# Single changes in a nanobody against Enhancer of rudimentary homolog

The target is Enhancer of rudimentary homolog: MSHTILLVQPTKRPEGRTYADYESVNECMEGVCKMYEEHLKRMNTNSPSITYDISQLFDFIDDLADLSCLVYRADTQTYQPYNKDWIKEKIYVLLRRQAQQAGK

The starting nanobody, numbered sequentially along its chain, is: EVQLVESGGGLVQPGGSLRLSCAASGFTFSSIIAIHWVRRAPGKGEELVARIILRLDYTYYADSVKGRFTISADISKNTAYLQMNSLRVEDTAVYYCARDDRLSGRDGDTSGADHWGQGTLVTVSS

This is the structural model for those sequences.
Amino acid sequence: MSHTILLVQPTKRPEGRTYADYESVNECMEGVCKMYEEHLKRMNTNSPSITYDISQLFDFIDDLADLSCLVYRADTQTYQPYNKDWIKEKIYVLLRRQAQQAGK
Amino acid sequence: EVQLVESGGGLVQPGGSLRLSCAASGFTFSSIIAIHWVRRAPGKGEELVARIILRLDYTYYADSVKGRFTISADISKNTAYLQMNSLRVEDTAVYYCARDDRLSGRDGDTSGADHWGQGTLVTVSS
Repeated sequence: MSHTILLVQPTKRPEGRTYADYESVNECMEGVCKMYEEHLKRMNTNSPSITYDISQLFDFIDDLADLSCLVYRADTQTYQPYNKDWIKEKIYVLLRRQAQQAGK
Repeated sequence: EVQLVESGGGLVQPGGSLRLSCAASGFTFSSIIAIHWVRRAPGKGEELVARIILRLDYTYYADSVKGRFTISADISKNTAYLQMNSLRVEDTAVYYCARDDRLSGRDGDTSGADHWGQGTLVTVSS
């Protein structure tokens, strides 16, 4: 397990920063997707289901002033920082695997 | 043994400057999330003054010190700093350094801090 801290800054104002911790990178990436899904639910309160394509998720991420994470590496006993672009790549890999597993 | 040792406090006139240091031993800054500077004035509770998220270089400052204080860290020296400029009488306090390896929630929350130094006294008076 790789303890992972997610930092979200929705606007340029640092007062809006929040932090969440996860037990793994995949759980953190799922948490980012869930954050977007909750955003969509707030915009579409009359719909019980949410669908989106990855470009819509990535546009949402790009509109955040920042999205960053720290991932603990047990082999070096250090936290490594990762930026918005890395997070988008990990989400793409995660969603692609899920789509491939569903098509089987 | 985990230790944090603050230094650089002293007596200074209003408008003056001080630089506090927090030297860590028993752990490396790479293995934790954040360093906090917290102050306690006589007869008052504690106030989170500043925080740095070490590997992201993100900072937080209390409204009372924004624009006057700057937190920084040198990971290779395992040392954090608080540069205090334009000091005021109300900045008089014991200043503590603390580490945090769980950071969650919002800025201003010190509940994740697990080790504290013994503090360094800053007195601002004419």

All structures and effects on binding described here are predicted by computation, and none has been measured.

## Mutant 1: D107E

D107E, in the binder's CDR3, ranks better than the starting design. Asp107 hydrogen-bonds to target Tyr19 and rests against it. Glu107 keeps these interactions, also lies against target Glu15 and Arg17, and forms a backbone-to-backbone hydrogen bond with Arg17. The extra methylene probably lets the residue cover more surface while retaining a carboxylate for polar contacts. This mutant becomes the incumbent, the design on which further changes are made.

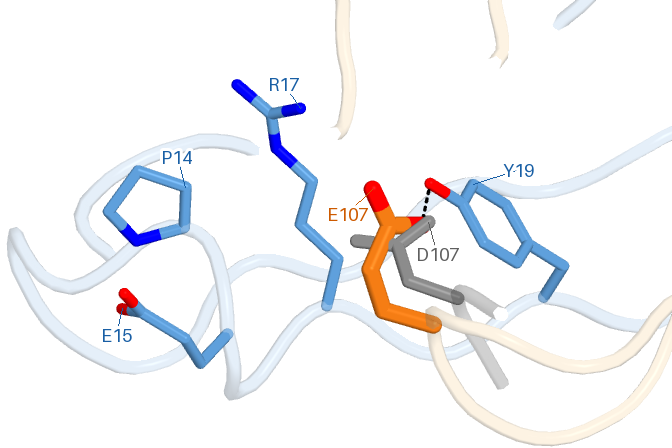
D107E, with the old side chain in gray, the new one in orange, and target Pro14, Glu15, Arg17 and Tyr19 in blue. Here and below, any dashes link polar atoms that lie close in one sampled model; the discussion ignores those that don't recur across predictions.

## Mutant 2: L56A

L56A, in CDR2, comes out far behind the incumbent in the prediction. Leu56 sits against target Leu70 and Pro81, a nonpolar patch well suited to leucine. With alanine, the binder cannot be placed reliably on the target. A methyl group may be too small to support this arrangement, at least in the present sequence background.

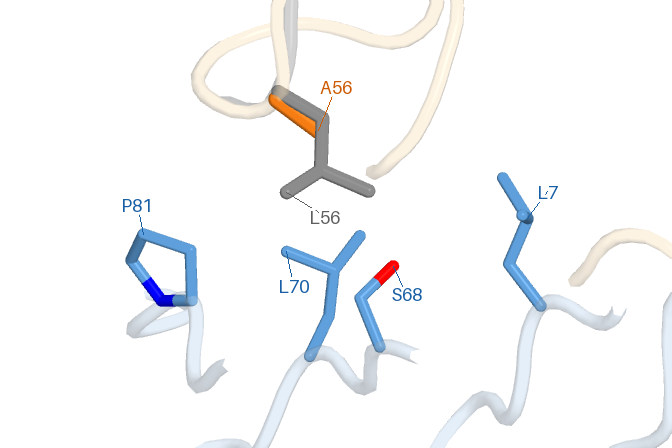
L56A laid onto the earlier pose, near target Leu7, Ser68, Leu70 and Pro81.

## Mutant 3: L56V

Valine at the same position, L56V, also ranks far worse, and no dependable model of the complex emerges. Valine is hydrophobic, but it is shorter than leucine and branches closer to the backbone, so it may not reach target Leu70 and Pro81 in the same way. The incumbent keeps Leu56.

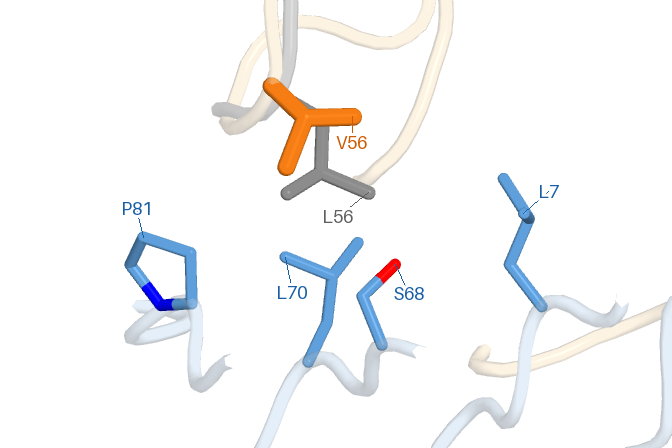
L56V laid onto the earlier pose, with target Leu7, Ser68, Leu70 and Pro81.

## Mutant 4: S30G

The CDR1 change S30G falls far behind the incumbent. Ser30 touches target Thr78, and its backbone hydrogen-bonds to that of target Tyr79. Glycine could in principle make the same bond, yet the mutant's placement is uncertain. Its added flexibility may loosen the loop where it meets this target strand.

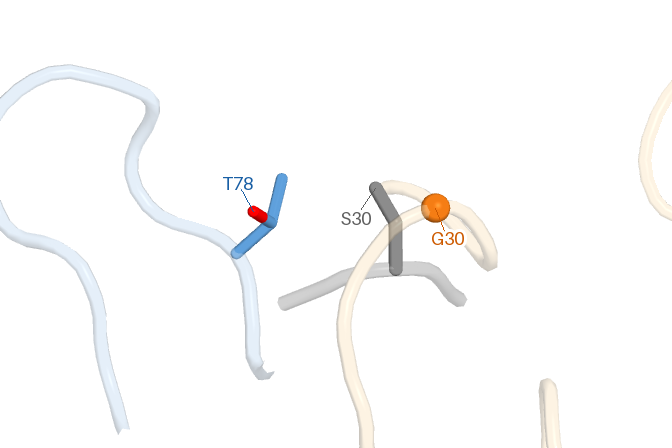
S30G superimposed on the earlier pose, beside target Thr78.

## Mutant 5: S31G

One residue along, S31G ranks far worse. Ser31 only grazes target Gln77, Thr78 and Tyr79, but with glycine the prediction settles on no trustworthy pose. Such light contact does not explain so large a loss, and an effect on the shape of CDR1 is possible.

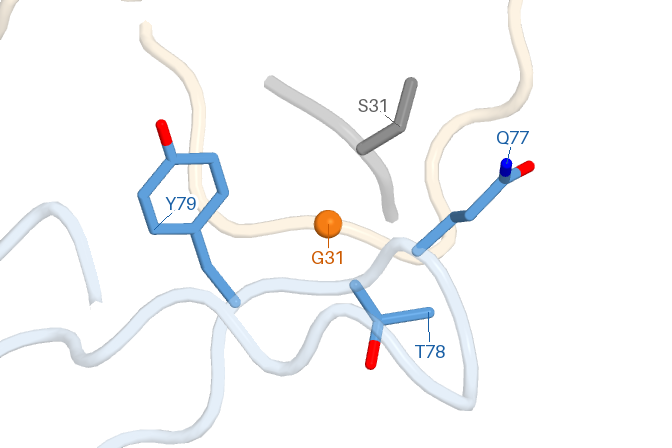
S31G laid onto the earlier pose, near target Gln77, Thr78 and Tyr79.

## Mutant 6: S31N

S31N likewise comes out far behind. Asparagine is still polar, but it brings a larger amide to where serine skims target Gln77 to Tyr79, and the complex is no longer modelled with confidence. Since both removing and enlarging the side chain are costly, the position may depend on serine's particular size and conformational preferences.

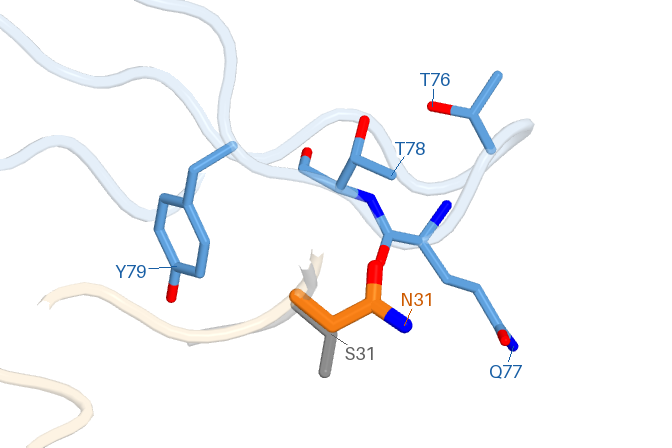
S31N laid onto the earlier pose, alongside target Thr76 to Tyr79.

## Mutant 7: D100S

With D100S in CDR3, the design comes out ahead of the incumbent. Neither Asp100 nor Ser100 makes lasting contact with the target, so direct contacts do not explain the gain. Replacing a charge with a small neutral group may favor a useful conformation of the loop. The change is carried forward, making D100S/D107E the incumbent.

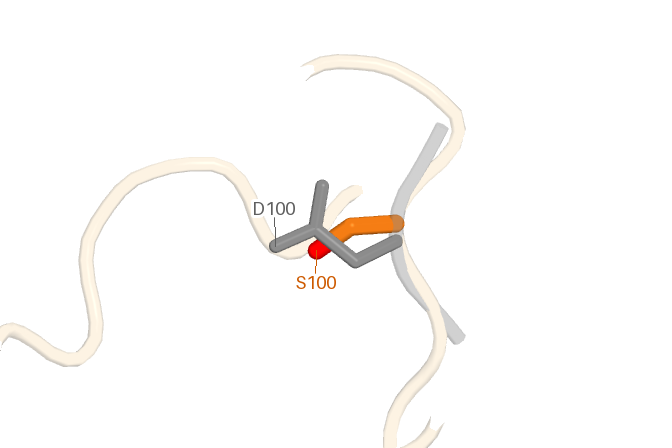
D100S, with no target residue close enough to be drawn.

## Mutant 8: D101L

The neighboring change D101L ranks worse. The backbone of Asp101 hydrogen-bonds to target Tyr79, whereas Leu101 has no persistent partner on the target, and the binder shifts. Binder Ser30 loses its hold on target Thr78 and Tyr79, binder Ile33 moves from target Ile5 to Asp21, and binder Arg51 gains packing and a hydrogen bond with target Tyr19. As the bond lost at position 101 involves the backbone, aspartate may act by positioning the loop. Asp101 stays.

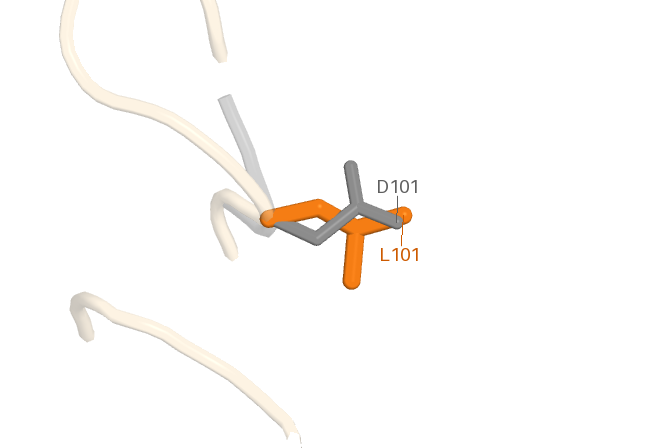
D101L, with the old binder laid onto the new pose and no target residue near enough to show.

## Mutant 9: T28S

T28S, in CDR1, ranks about level with the incumbent. Neither threonine nor serine engages the target steadily here, so losing a methyl group appears to matter little. The change is not retained.

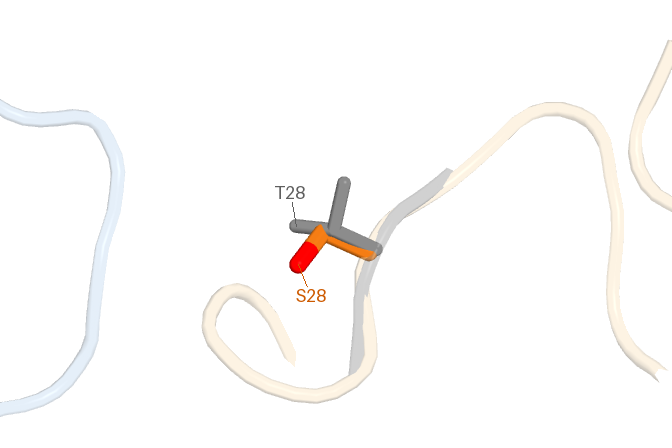
T28S, with no target residue within drawing distance.

## Mutant 10: I33R

I33R puts the design far behind in the prediction. Ile33, in CDR1, nestles against target Ile5, Leu70 and Tyr79, a largely hydrophobic surface formed by strand residues. The arginine mutant has no reliable pose. A long, charged side chain would probably be hard to fit there and costly to remove from water.

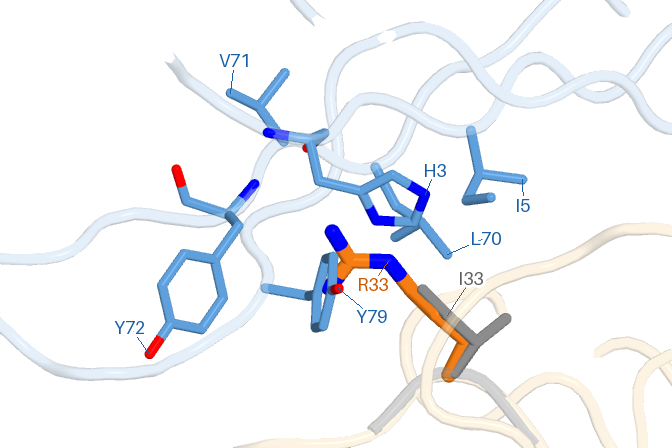
I33R laid onto the earlier pose, among target residues including His3, Ile5, Leu70 and Tyr79.

## Mutant 11: E107L

E107L ranks far worse than the incumbent. In that design, Glu107 lies along target Glu15, Arg17 and Tyr19, forms a salt bridge and a backbone hydrogen bond with Arg17, and hydrogen-bonds to Tyr19. Leucine leaves the binder's position unresolved. It offers similar bulk without the carboxylate, which suggests, together with D107E, that this site rewards both reach and an acidic group.

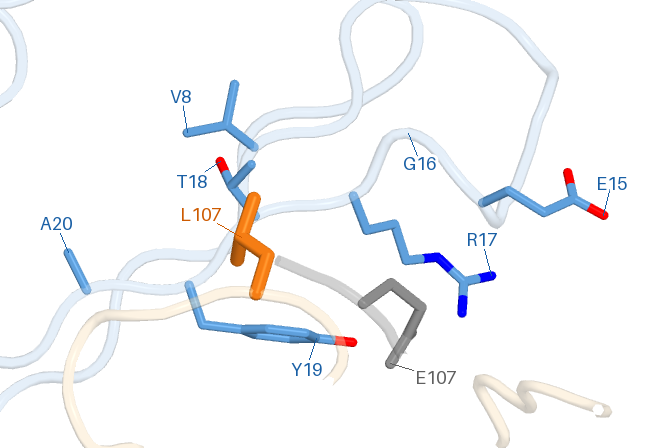
E107L laid onto the earlier pose, with target residues including Glu15, Arg17 and Tyr19.

## Mutant 12: L103F

The CDR3 change L103F comes out far behind. Phenylalanine contacts target Tyr19, as leucine does. Elsewhere, binder Arg55 loses its packing against target Pro81, and binder Asp63 is no longer near the like-charged target Glu15, which should if anything help. These differences hardly account for the size of the drop, although the larger, rigid ring may disturb how the binder sits.

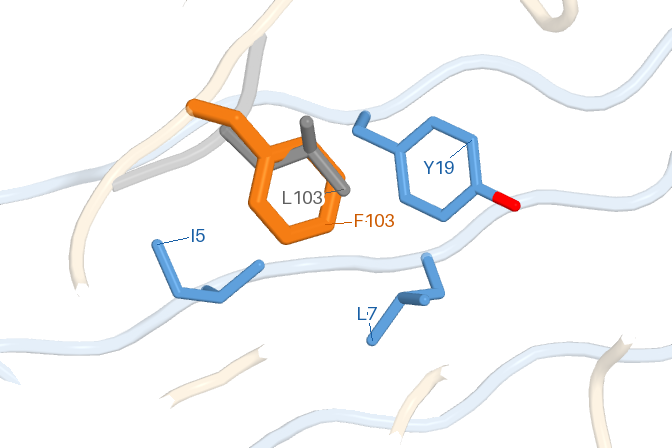
L103F beside target Ile5, Leu7 and Tyr19.

## Mutant 13: I33V

I33V leaves the ranking essentially unchanged. Valine preserves isoleucine's contacts with target Ile5, Leu70 and Tyr79, while binder Arg102 exchanges its salt bridge with target Asp21 for simple packing. Set against I33R, this suggests that a compact hydrophobic side chain matters more than its exact length. The incumbent keeps Ile33.

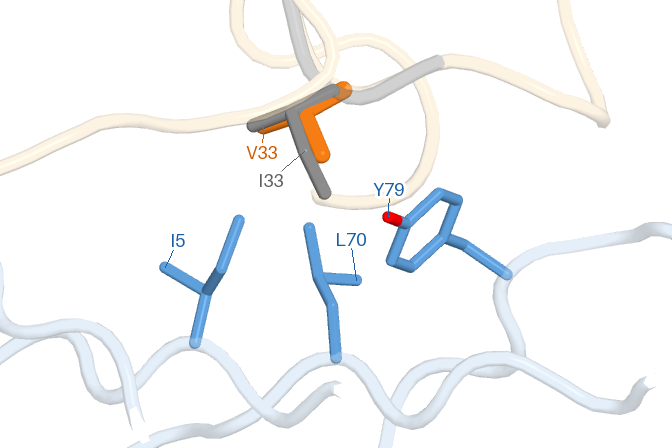
I33V against target Ile5, Leu70 and Tyr79.

## Mutant 14: D101E

D101E ranks far worse. The backbone hydrogen bond from Asp101 to target Tyr79 disappears, and Glu101 finds no stable contact. The binder shifts much as it does with D101L: its Ser30 leaves target Thr78 and Tyr79, its Ile33 trades target Ile5 for Asp21, and its Arg51 meets target Tyr19. Keeping the negative charge is evidently insufficient, so the short geometry of aspartate may be what both replacements lack.

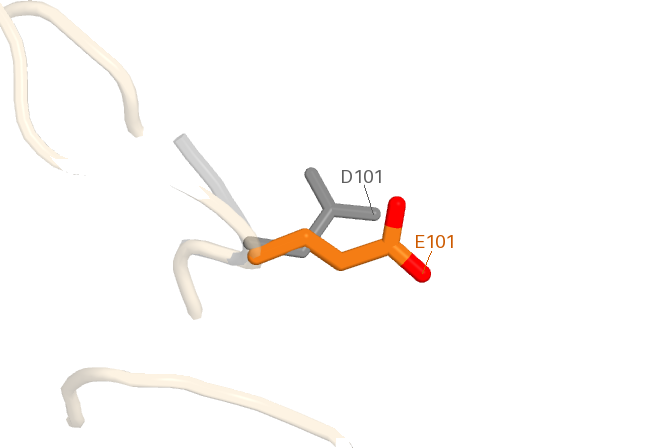
D101E, with the old binder laid onto the new pose and no target residue close enough to appear.

## Mutant 15: R106Q

R106Q, in CDR3, finishes far behind the incumbent. Arg106 makes only glancing contact with target Arg17 and Thr18, and the glutamine mutant cannot be positioned with confidence. The contacts leave this result unexplained, though arginine might help organize a loop that contains several acidic residues.

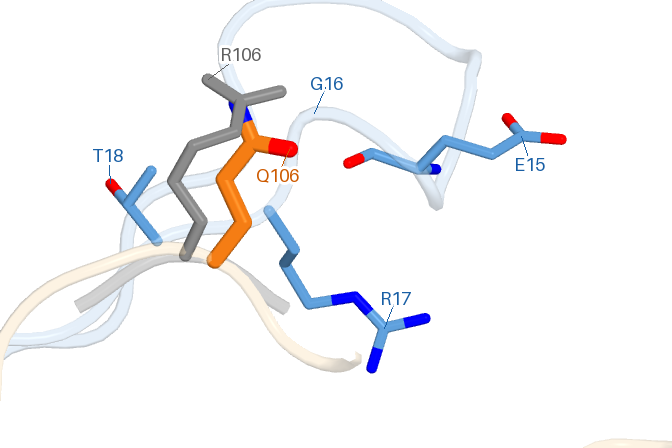
R106Q near target Glu15, Gly16, Arg17 and Thr18.

## Mutant 16: S31R

Back in CDR1, S31R ranks far worse. A large cationic side chain replaces the serine that brushes target Gln77, Thr78 and Tyr79, and no convincing complex results. Glycine, asparagine and arginine all fare badly here, consistent with a structural role for serine that its slight target contact does not reveal.

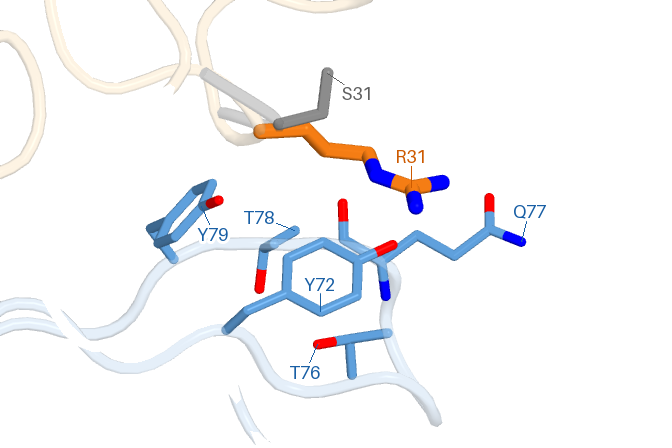
S31R laid onto the earlier pose, near target Tyr72 and Thr76 to Tyr79.

## Mutant 17: S30N

S30N comes out roughly even with the incumbent. Like serine, asparagine leans on target Thr78 and pairs its backbone with that of target Tyr79. The contrast with S30G suggests that a modest side chain is enough to support this geometry, and that the hydroxyl itself is dispensable. Ser30 remains.

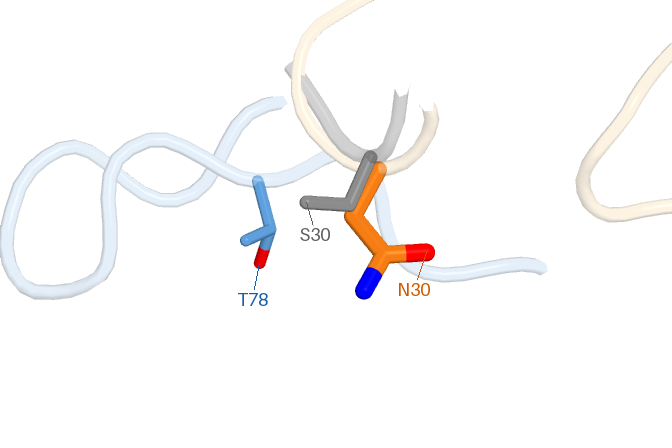
S30N next to target Thr78.

## Mutant 18: L56A

L56A, now made on the D100S/D107E background, ranks better and becomes the incumbent. Leu56 lies against target Ser68, Leu70 and Pro81, whereas Ala56 meets target Tyr79 in a shifted pose. Binder Ile33 leaves target Ile5 for His3 and Asp21, binder Arg51 gains a hydrogen bond to target Tyr19, and binder Ser30 gives up its contacts with target Thr78 and Tyr79.

This sequence differs from mutant 2 only by D100S, so the predicted effect of alanine depends on position 100. Leucine may suit the earlier pose, while Ser100 may make accessible another pose in which a small residue fits. The Asp101 mutants show several of the same contact changes yet rank worse, so those changes alone cannot explain the gain.

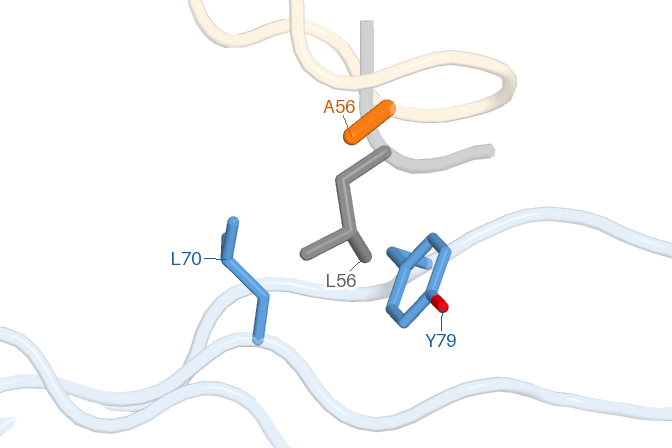
L56A, with the old binder laid onto the new pose, near target Leu70 and Tyr79.

## The L56A/D100S/D107E design

The best design overall carries L56A/D100S/D107E. It ranks far better than the start, and its interface is predicted with confidence.

Its sequence is: EVQLVESGGGLVQPGGSLRLSCAASGFTFSSIIAIHWVRRAPGKGEELVARIILRADYTYYADSVKGRFTISADISKNTAYLQMNSLRVEDTAVYYCARSDRLSGREGDTSGADHWGQGTLVTVSS

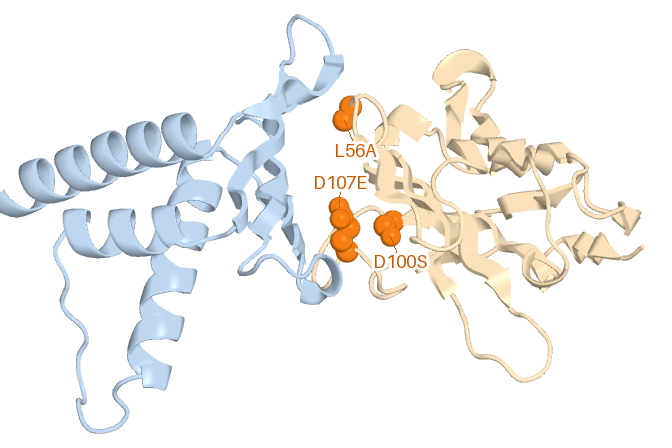
The whole final complex, with the target in pale blue, the binder in pale orange, and side chains that differ from the start as orange spheres.

## What the target wants from a binder

The predictions favor a CDR3 that runs along the target from Arg17 to Asp21, with binder Leu103, Gly105 and Glu107 making backbone-to-backbone hydrogen bonds to target Asp21, Tyr19 and Arg17, respectively. Complementary charges flank this stretch: binder Glu107 pairs with target Arg17, and binder Arg102 with target Asp21. Glutamate is preferred at 107 over aspartate, and strongly over leucine. Between the charges, binder Leu103 covers target Ile5 and Tyr19, and phenylalanine is a poor substitute.

CDR2 supplies much of the remaining modelled interface. Its Arg51 engages target Tyr19, its Ile53 rests on target Ile5, and its Tyr58 lies against target Leu7 and Leu70 while hydrogen-bonding to Arg17. Target Tyr79 meets the backbone of binder Arg55 and is touched by binder Ala56. Alanine is favored at 56 only alongside Ser100; with Asp100, leucine ranks far above both alanine and valine. In CDR1, position 33 favors a compact hydrophobic residue, either isoleucine or valine.

The predictions argue against arginine at binder position 33, glycine at 30, and the tested replacements of Ser31, Asp101 and Arg106, even where direct contact is slight. These preferences, like those at 103 and 107, come from before the final shift in pose, and position 56 shows that a preference can reverse when another part of the binder changes.